Student: The target is acylphosphatase from Pseudomonadota: MARTVHVIVFGKVQGVGYRAWTEYKARMAGLSGWVRNRRDGTVEALFSGEPDVVDAMAQACSRGPRLSAVEDVVTTEREEEPAPGFQVLPTA

The starting minibinder is: RKLSKKQKKKLKKKLKKWLRKLLKKLGSSAAEIAEVDKQADFMVDNPSMSPSDFFDMAVDSLDQPFSDAEIKRYKREFLKEYNRIRRAV

Predicted structure:
Amino acid sequence: MARTVHVIVFGKVQGVGYRAWTEYKARMAGLSGWVRNRRDGTVEALFSGEPDVVDAMAQACSRGPRLSAVEDVVTTEREEEPAPGFQVLPTA
Amino acid sequence: RKLSKKQKKKLKKKLKKWLRKLLKKLGSSAAEIAEVDKQADFMVDNPSMSPSDFFDMAVDSLDQPFSDAEIKRYKREFLKEYNRIRRAV
Repeated sequence: MARTVHVIVFGKVQGVGYRAWTEYKARMAGLSGWVRNRRDGTVEALFSGEPDVVDAMAQACSRGPRLSAVEDVVTTEREEEPAPGFQVLPTA
Repeated sequence: RKLSKKQKKKLKKKLKKWLRKLLKKLGSSAAEIAEVDKQADFMVDNPSMSPSDFFDMAVDSLDQPFSDAEIKRYKREFLKEYNRIRRAV
């Protein structure tokens, strides 16, 4: 059964390759979902797939790529199952 | 403008050749170079990923303790070379 989590990432997380890093990692892990910048300066993502893989991806978001400085990650379980594949969405 | 399949193949080849030369000079391991090769292929195949974003991601795969100034310089060199290759394909 797929598991879906929504994450909001706070800190120095925009303009540091976070979305590219997220897209690459999620696609290599076979996850569905999306990532986007928010106008409030956060990064928002949805990850869906194998529960252990989703958990590992969410945990990786707490560190982020080398150029980021993550201050906090808020994770919420969701019921939705997104379309297959992983996308970078427009800034919202 | 979108690249054809043939143009993408040429871009990947030239880009990886340049990156391998740089990374070998910087002392990167074979494993690190192989990972950056995969990331470069990914960038070319996924137009939503800019070359600037690709570079920032690729630095994460390297174990060397680059200074901020070194990262900025190598990024500038990479973007210049990416644009030169992109125009030529």

Tutor: Every structure here is modelled, and every verdict on binding is a prediction drawn from it, not a measurement.

Student: The first trial changes the binder's phenylalanine 66, in a loop, to glutamate. What happens?

Tutor: It is predicted to bind far worse. Phe66 only grazes the target's Arg66, and the variant cannot be placed reliably on the target. Negative charge may suit this loop position poorly despite the nearby arginine, though the contacts don't show why.

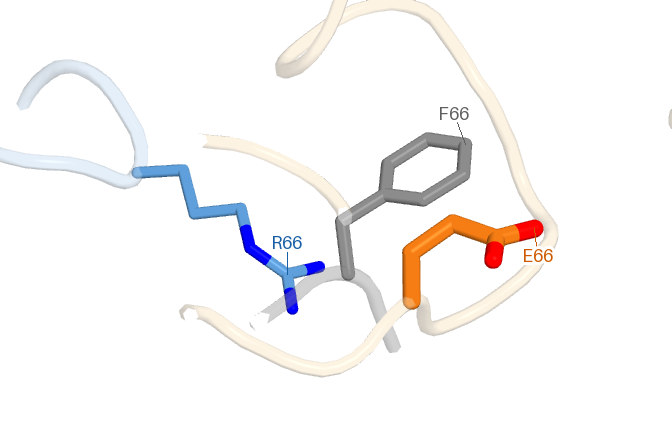
Phenylalanine 66 to glutamate beside target Arg66, with the old side chain gray, the new one orange and the target blue. Here and below, any dashes link polar atoms that lie close in one sampled model; some don't hold up in repeat predictions, and the text doesn't count them.

Student: What about aspartate 60 to glutamate, in helix 3?

Tutor: That gives a poorer predicted binder. Asp60 hydrogen-bonds to the target's Trp21 and Arg66 backbone, forms a salt bridge with its Arg63, and rests against its Pro65 and Arg66. Glutamate leaves the binding geometry uncertain. The charge is unchanged, so the extra length probably disturbs this fit.

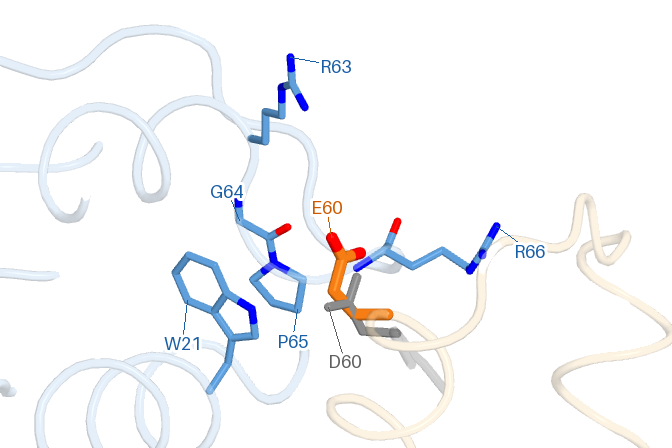
Aspartate 60 to glutamate, with target Trp21, Arg63, Pro65 and Arg66.

Student: And leucine 22 to phenylalanine, in helix 1?

Tutor: This variant is predicted to bind better and becomes the template, the design that further changes build on. Neither residue keeps steady contact with the target, so contacts don't explain the gain. Perhaps the ring improves the binder's own packing.

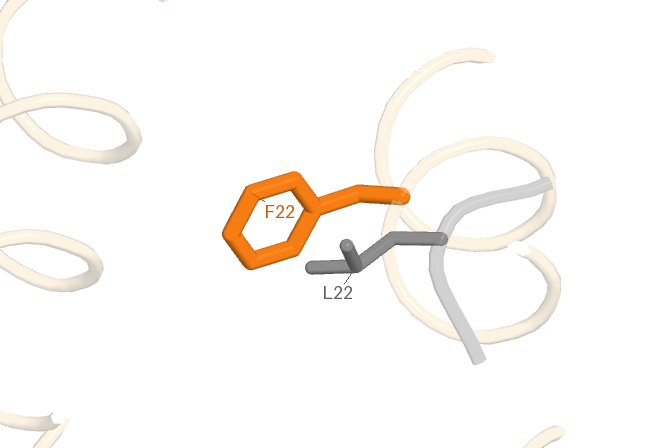
Leucine 22 to phenylalanine, with no target residue close enough to draw.

Student: How does aspartate 56 to phenylalanine fare, in helix 3?

Tutor: Predicted binding is much worse. Asp56 lies against the target's Val16 and Leu67, while the variant has no dependable placement. Those hydrophobic neighbours might seem to invite a ring, but it may be too bulky.

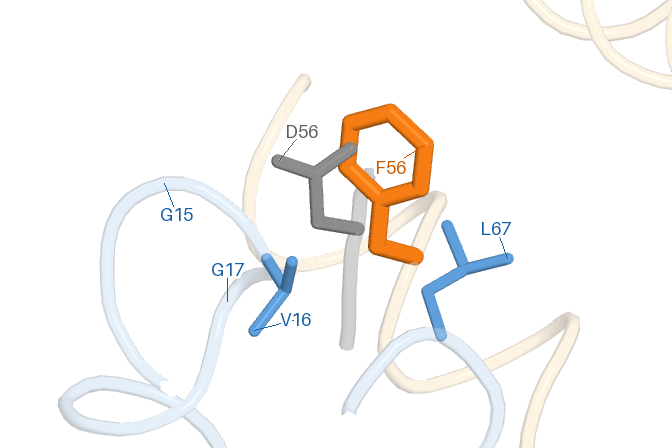
Aspartate 56 to phenylalanine, near target Gly15, Val16, Gly17 and Leu67.

Student: Suppose lysine 38 goes to glycine in helix 2, and aspartate 63 to tyrosine in a loop.

Tutor: The pair makes a far poorer predicted binder. Lys38 only brushes the target's Tyr24, as Asp63 does its Arg66, and the new complex is too uncertain to interpret. Glycine can destabilize a helix, but either change could be responsible.

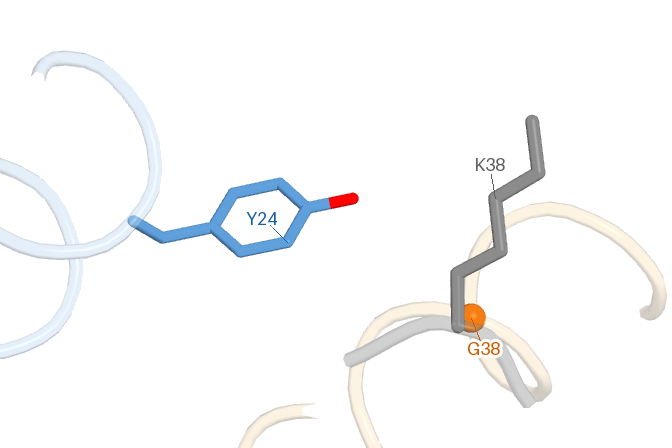
Lysine 38 to glycine, beside target Tyr24.

Student: What does aspartate 63 to proline do?

Tutor: It is predicted to bind better, so Pro63 joins Phe22 in the template. The faint contact with the target's Arg66 goes, as do binder Asp53's salt bridge to target Arg19 and binder Asp60's hydrogen bond to target Trp21. These losses don't explain an improvement. Proline restricts the backbone, so it may hold the loop in a useful shape.

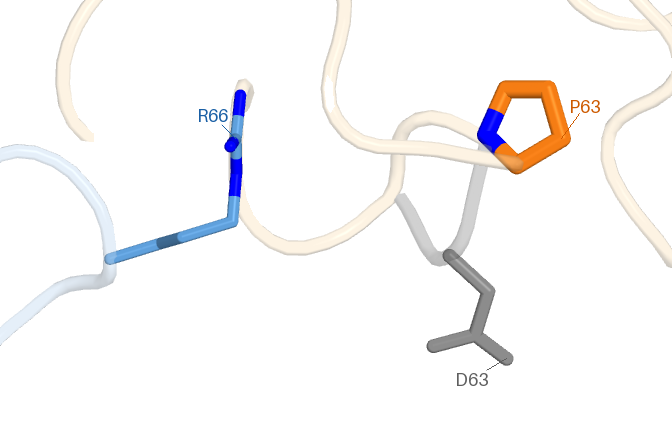
Aspartate 63 to proline, beside target Arg66.

Student: Next is asparagine 46 to tyrosine, in the loop after helix 2.

Tutor: The result is a poorer predicted binder. Asn46 hydrogen-bonds to the target's Arg27, whereas tyrosine just leans against it. The ring's contact apparently fails to make up for the lost polar bond.

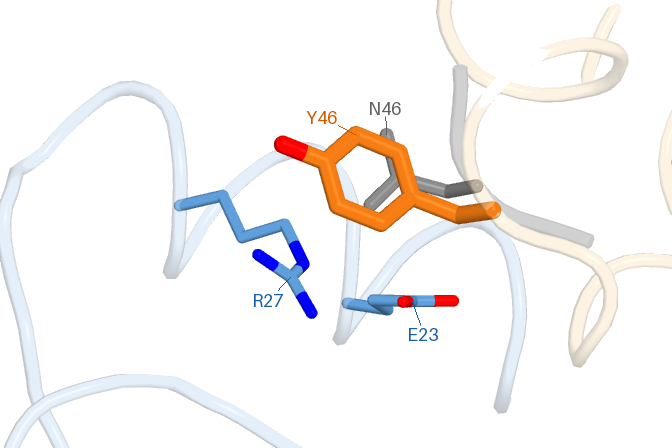
Asparagine 46 to tyrosine, with target Glu23 and Arg27.

Student: What if aspartate 56 to phenylalanine comes with valine 59 to leucine, both in helix 3?

Tutor: That design is predicted to bind far worse. Phe56 keeps the target's Val16 and Leu67 and adds its Gly17. Leu59 stays against target Leu67 and gains a hydrogen bond from its own backbone to target Arg66. The binder's Asp53 and Ile71 also reach target Ala20 and Leu67, respectively. Added contacts evidently need not mean a better fit.

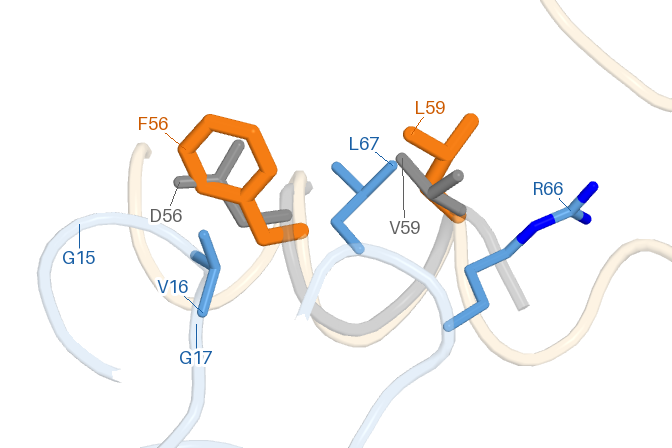
Aspartate 56 to phenylalanine and valine 59 to leucine, with target Val16, Gly17, Arg66 and Leu67.

Student: And aspartate 60 to glutamate on the present template?

Tutor: Here it is a much poorer predicted binder. Glu60 retains the hydrogen bond to the backbone of target Arg66, and its own backbone bonds to that residue too. However, aspartate's snug contact with target Pro65 and Arg66 is lost, again suggesting that glutamate is too long.

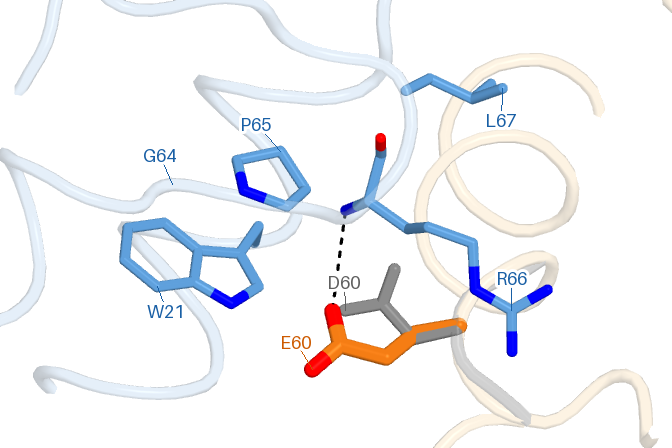
Aspartate 60 to glutamate, among target Trp21, Pro65, Arg66 and Leu67.

Student: How about phenylalanine 42 to lysine, in helix 2, with phenylalanine 66 to aspartate?

Tutor: Binding is predicted to be far worse. Phe42 nestles among Glu23, Tyr24, Arg27 and Met28 on a target helix, while Phe66 has no lasting target contact. No trustworthy arrangement emerges for the variant. Losing the ring at 42 is a plausible cause, but so is placing an acid at 66.

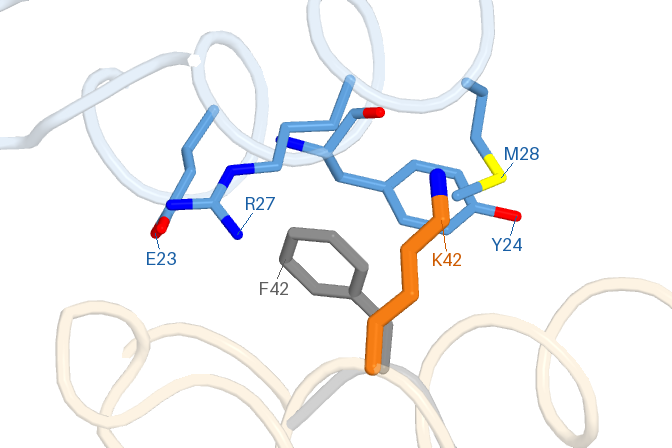
Phenylalanine 42 to lysine, overlaid on the template's pose, with target Glu23, Tyr24, Arg27 and Met28.

Student: What does aspartate 56 to phenylalanine do alone on this template?

Tutor: It is again predicted to bind far worse. The ring adds target Gly17 to the existing Val16 and Leu67 contacts, but binder Met57 leaves target Ala20, and binder Asp60 no longer nestles against target Arg66. The extra bulk seems to shift helix 3 out of position.

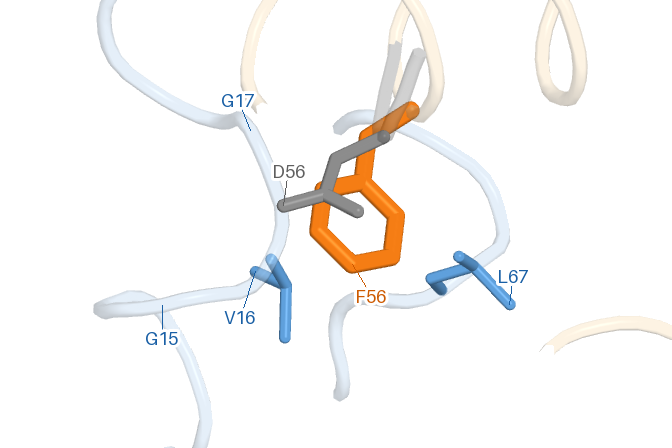
Aspartate 56 to phenylalanine, facing target Gly15, Val16, Gly17 and Leu67.

Student: And phenylalanine 42 to valine?

Tutor: A far poorer predicted binder results. Valine reaches only the target's Tyr24, giving up its Glu23, Arg27 and Met28. Elsewhere, binder Lys38 meets target Tyr24, binder Met49 meets target Glu23, and binder Asp53 regains its salt bridge to target Arg19. These apparently cannot replace a broad ring lying across the helix.

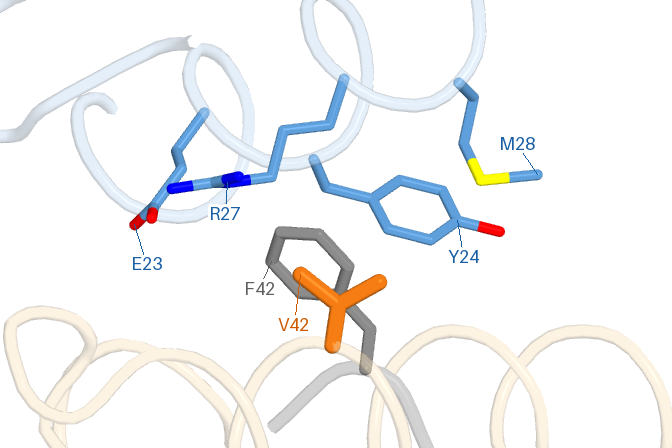
Phenylalanine 42 to valine, with target Glu23, Tyr24, Arg27 and Met28.

Student: What comes of isoleucine 71 to tyrosine, in helix 4?

Tutor: It is predicted to bind much worse. Ile71 has no persistent contact with the target, and the variant's placement is uncertain, so contacts offer no explanation. Tyrosine might crowd the binder's own fold.

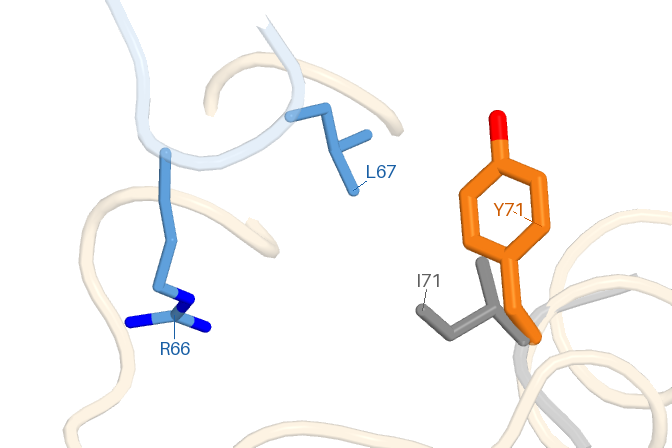
Isoleucine 71 to tyrosine, with target Arg66 and Leu67.

Student: Take asparagine 46 to glutamine together with aspartate 56 to lysine.

Tutor: That is a far poorer predicted binder. In the template, Asn46 bonds to target Arg27 and Asp56 touches target Val16 and Leu67, but the variant has no reliable geometry to compare. Lysine, like phenylalanine, may be too large at 56, although this trial doesn't separate the changes.

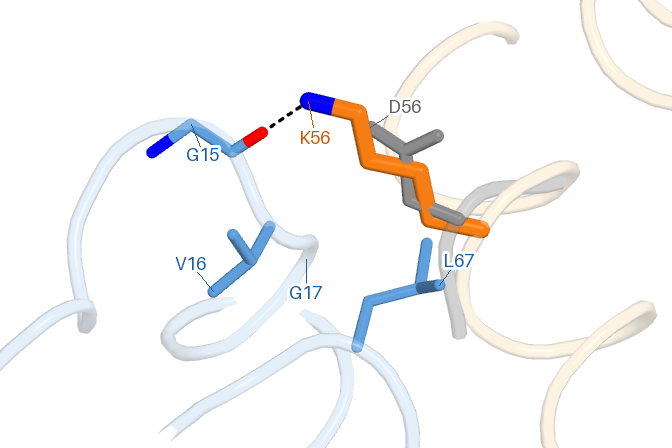
Aspartate 56 to lysine, near target Gly15, Val16, Gly17 and Leu67.

Student: What about asparagine 46 to serine with phenylalanine 66 to asparagine?

Tutor: This design is a better predicted binder, and both changes enter the template. Ser46 hydrogen-bonds to the target's Glu23 in place of its Arg27. Asn66 hydrogen-bonds to target Arg66, where phenylalanine has no steady contact. Binder Ser48 also settles against target Val88, and binder Gln64 against target Arg66. Small, neutral polar groups seem to suit these charged partners, but neither change can take the credit alone.

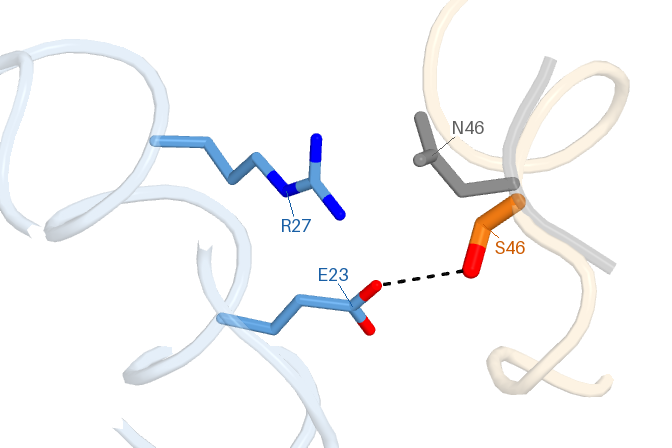
Asparagine 46 to serine, with target Glu23 and Arg27.

Student: How does leucine 62 to tyrosine fare, in the loop after helix 3?

Tutor: Predicted binding is far worse. Leu62 hydrogen-bonds through its backbone to target Arg66, which Tyr62 hardly reaches. Tyrosine has the same backbone atoms, so the loss suggests that its side chain reshapes the loop.

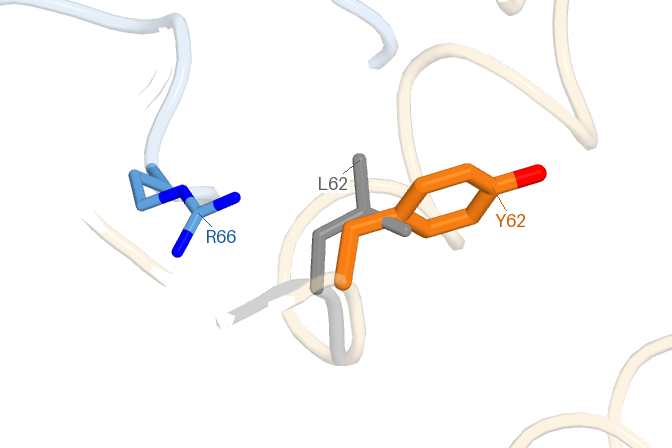
Leucine 62 to tyrosine, beside target Arg66.

Student: And methionine 49 to tryptophan, in the loop before helix 3?

Tutor: It makes a much poorer predicted binder. Met49 sits against the target's Ala20. Tryptophan keeps that contact, adds target Tyr24 and hydrogen-bonds to target Glu23, but binder Phe42 loses target Met28. The large ring may gain its contacts at the expense of Phe42's fit.

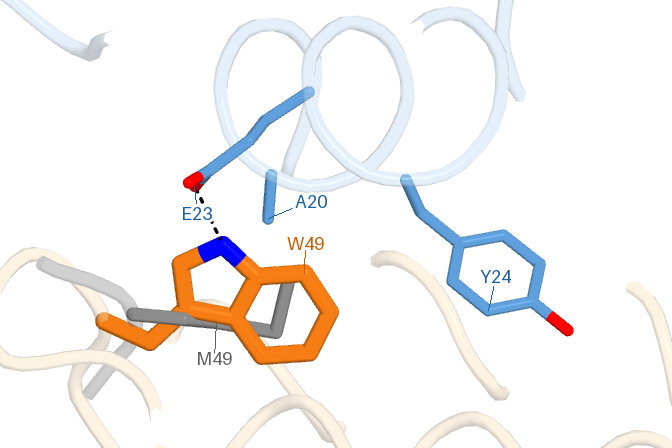
Methionine 49 to tryptophan, with target Ala20, Glu23 and Tyr24.

Student: What happens with glutamine 39 to isoleucine, in helix 2, plus valine 59 to leucine?

Tutor: The variant is predicted to bind far worse. Ile39 touches target Tyr24 as glutamine does. Leu59 keeps target Leu67 and also meets target Arg66, hydrogen-bonding to it through its own backbone. Yet the binder's Glu35, Phe42 and Asp56 lose their packing against target Tyr24, Met28 and Val16, respectively. This suggests a broad shift that cannot be assigned to either change.

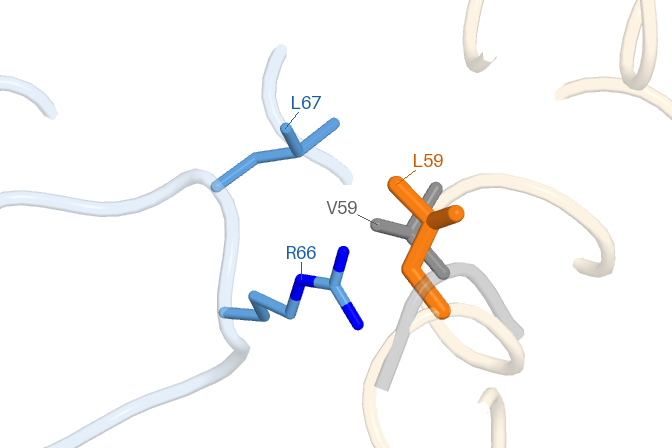
Valine 59 to leucine, with target Arg66 and Leu67.

Student: Which design is best overall?

Tutor: The one combining leucine 22 to phenylalanine, asparagine 46 to serine, aspartate 63 to proline and phenylalanine 66 to asparagine. It is predicted to bind far better than the start, and its interface is modelled with confidence.

Its sequence is: RKLSKKQKKKLKKKLKKWLRKFLKKLGSSAAEIAEVDKQADFMVDSPSMSPSDFFDMAVDSLPQPNSDAEIKRYKREFLKEYNRIRRAV

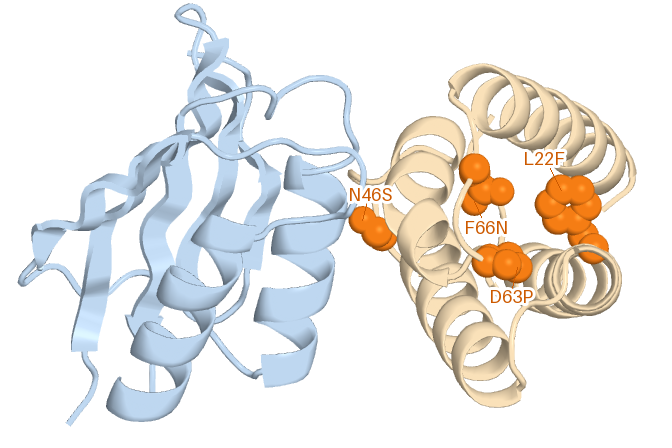
The whole final complex, with the target pale blue, the binder pale orange and the side chains that differ from the start as orange spheres.

Student: So what does this target want from a binder?

Tutor: The predictions favor covering two patches. On the target helix from Ala20 to Met28, they favor a broad aromatic ring at binder position 42 and flexible, hydrophobic methionines at 49 and 57. The binder's Glu35 and Gln39 meet target Tyr24, while its small serines at 46 and 48 hydrogen-bond to target Glu23.

At the target loops bearing Val16, Pro65, Arg66 and Leu67, they favor compact binder residues: Asp56, Val59 and Asp60. Target Arg66 is a hub, held by the binder's Asp60, Gln64, Asn66 and Leu62 backbone. The binder's Phe22 and Pro63 appear to help indirectly.

The predictions argue against shrinking binder position 42, lengthening 60, placing an acid at 66, or putting bulky rings at 46, 49, 56, 62 or 71, even where a ring adds contacts.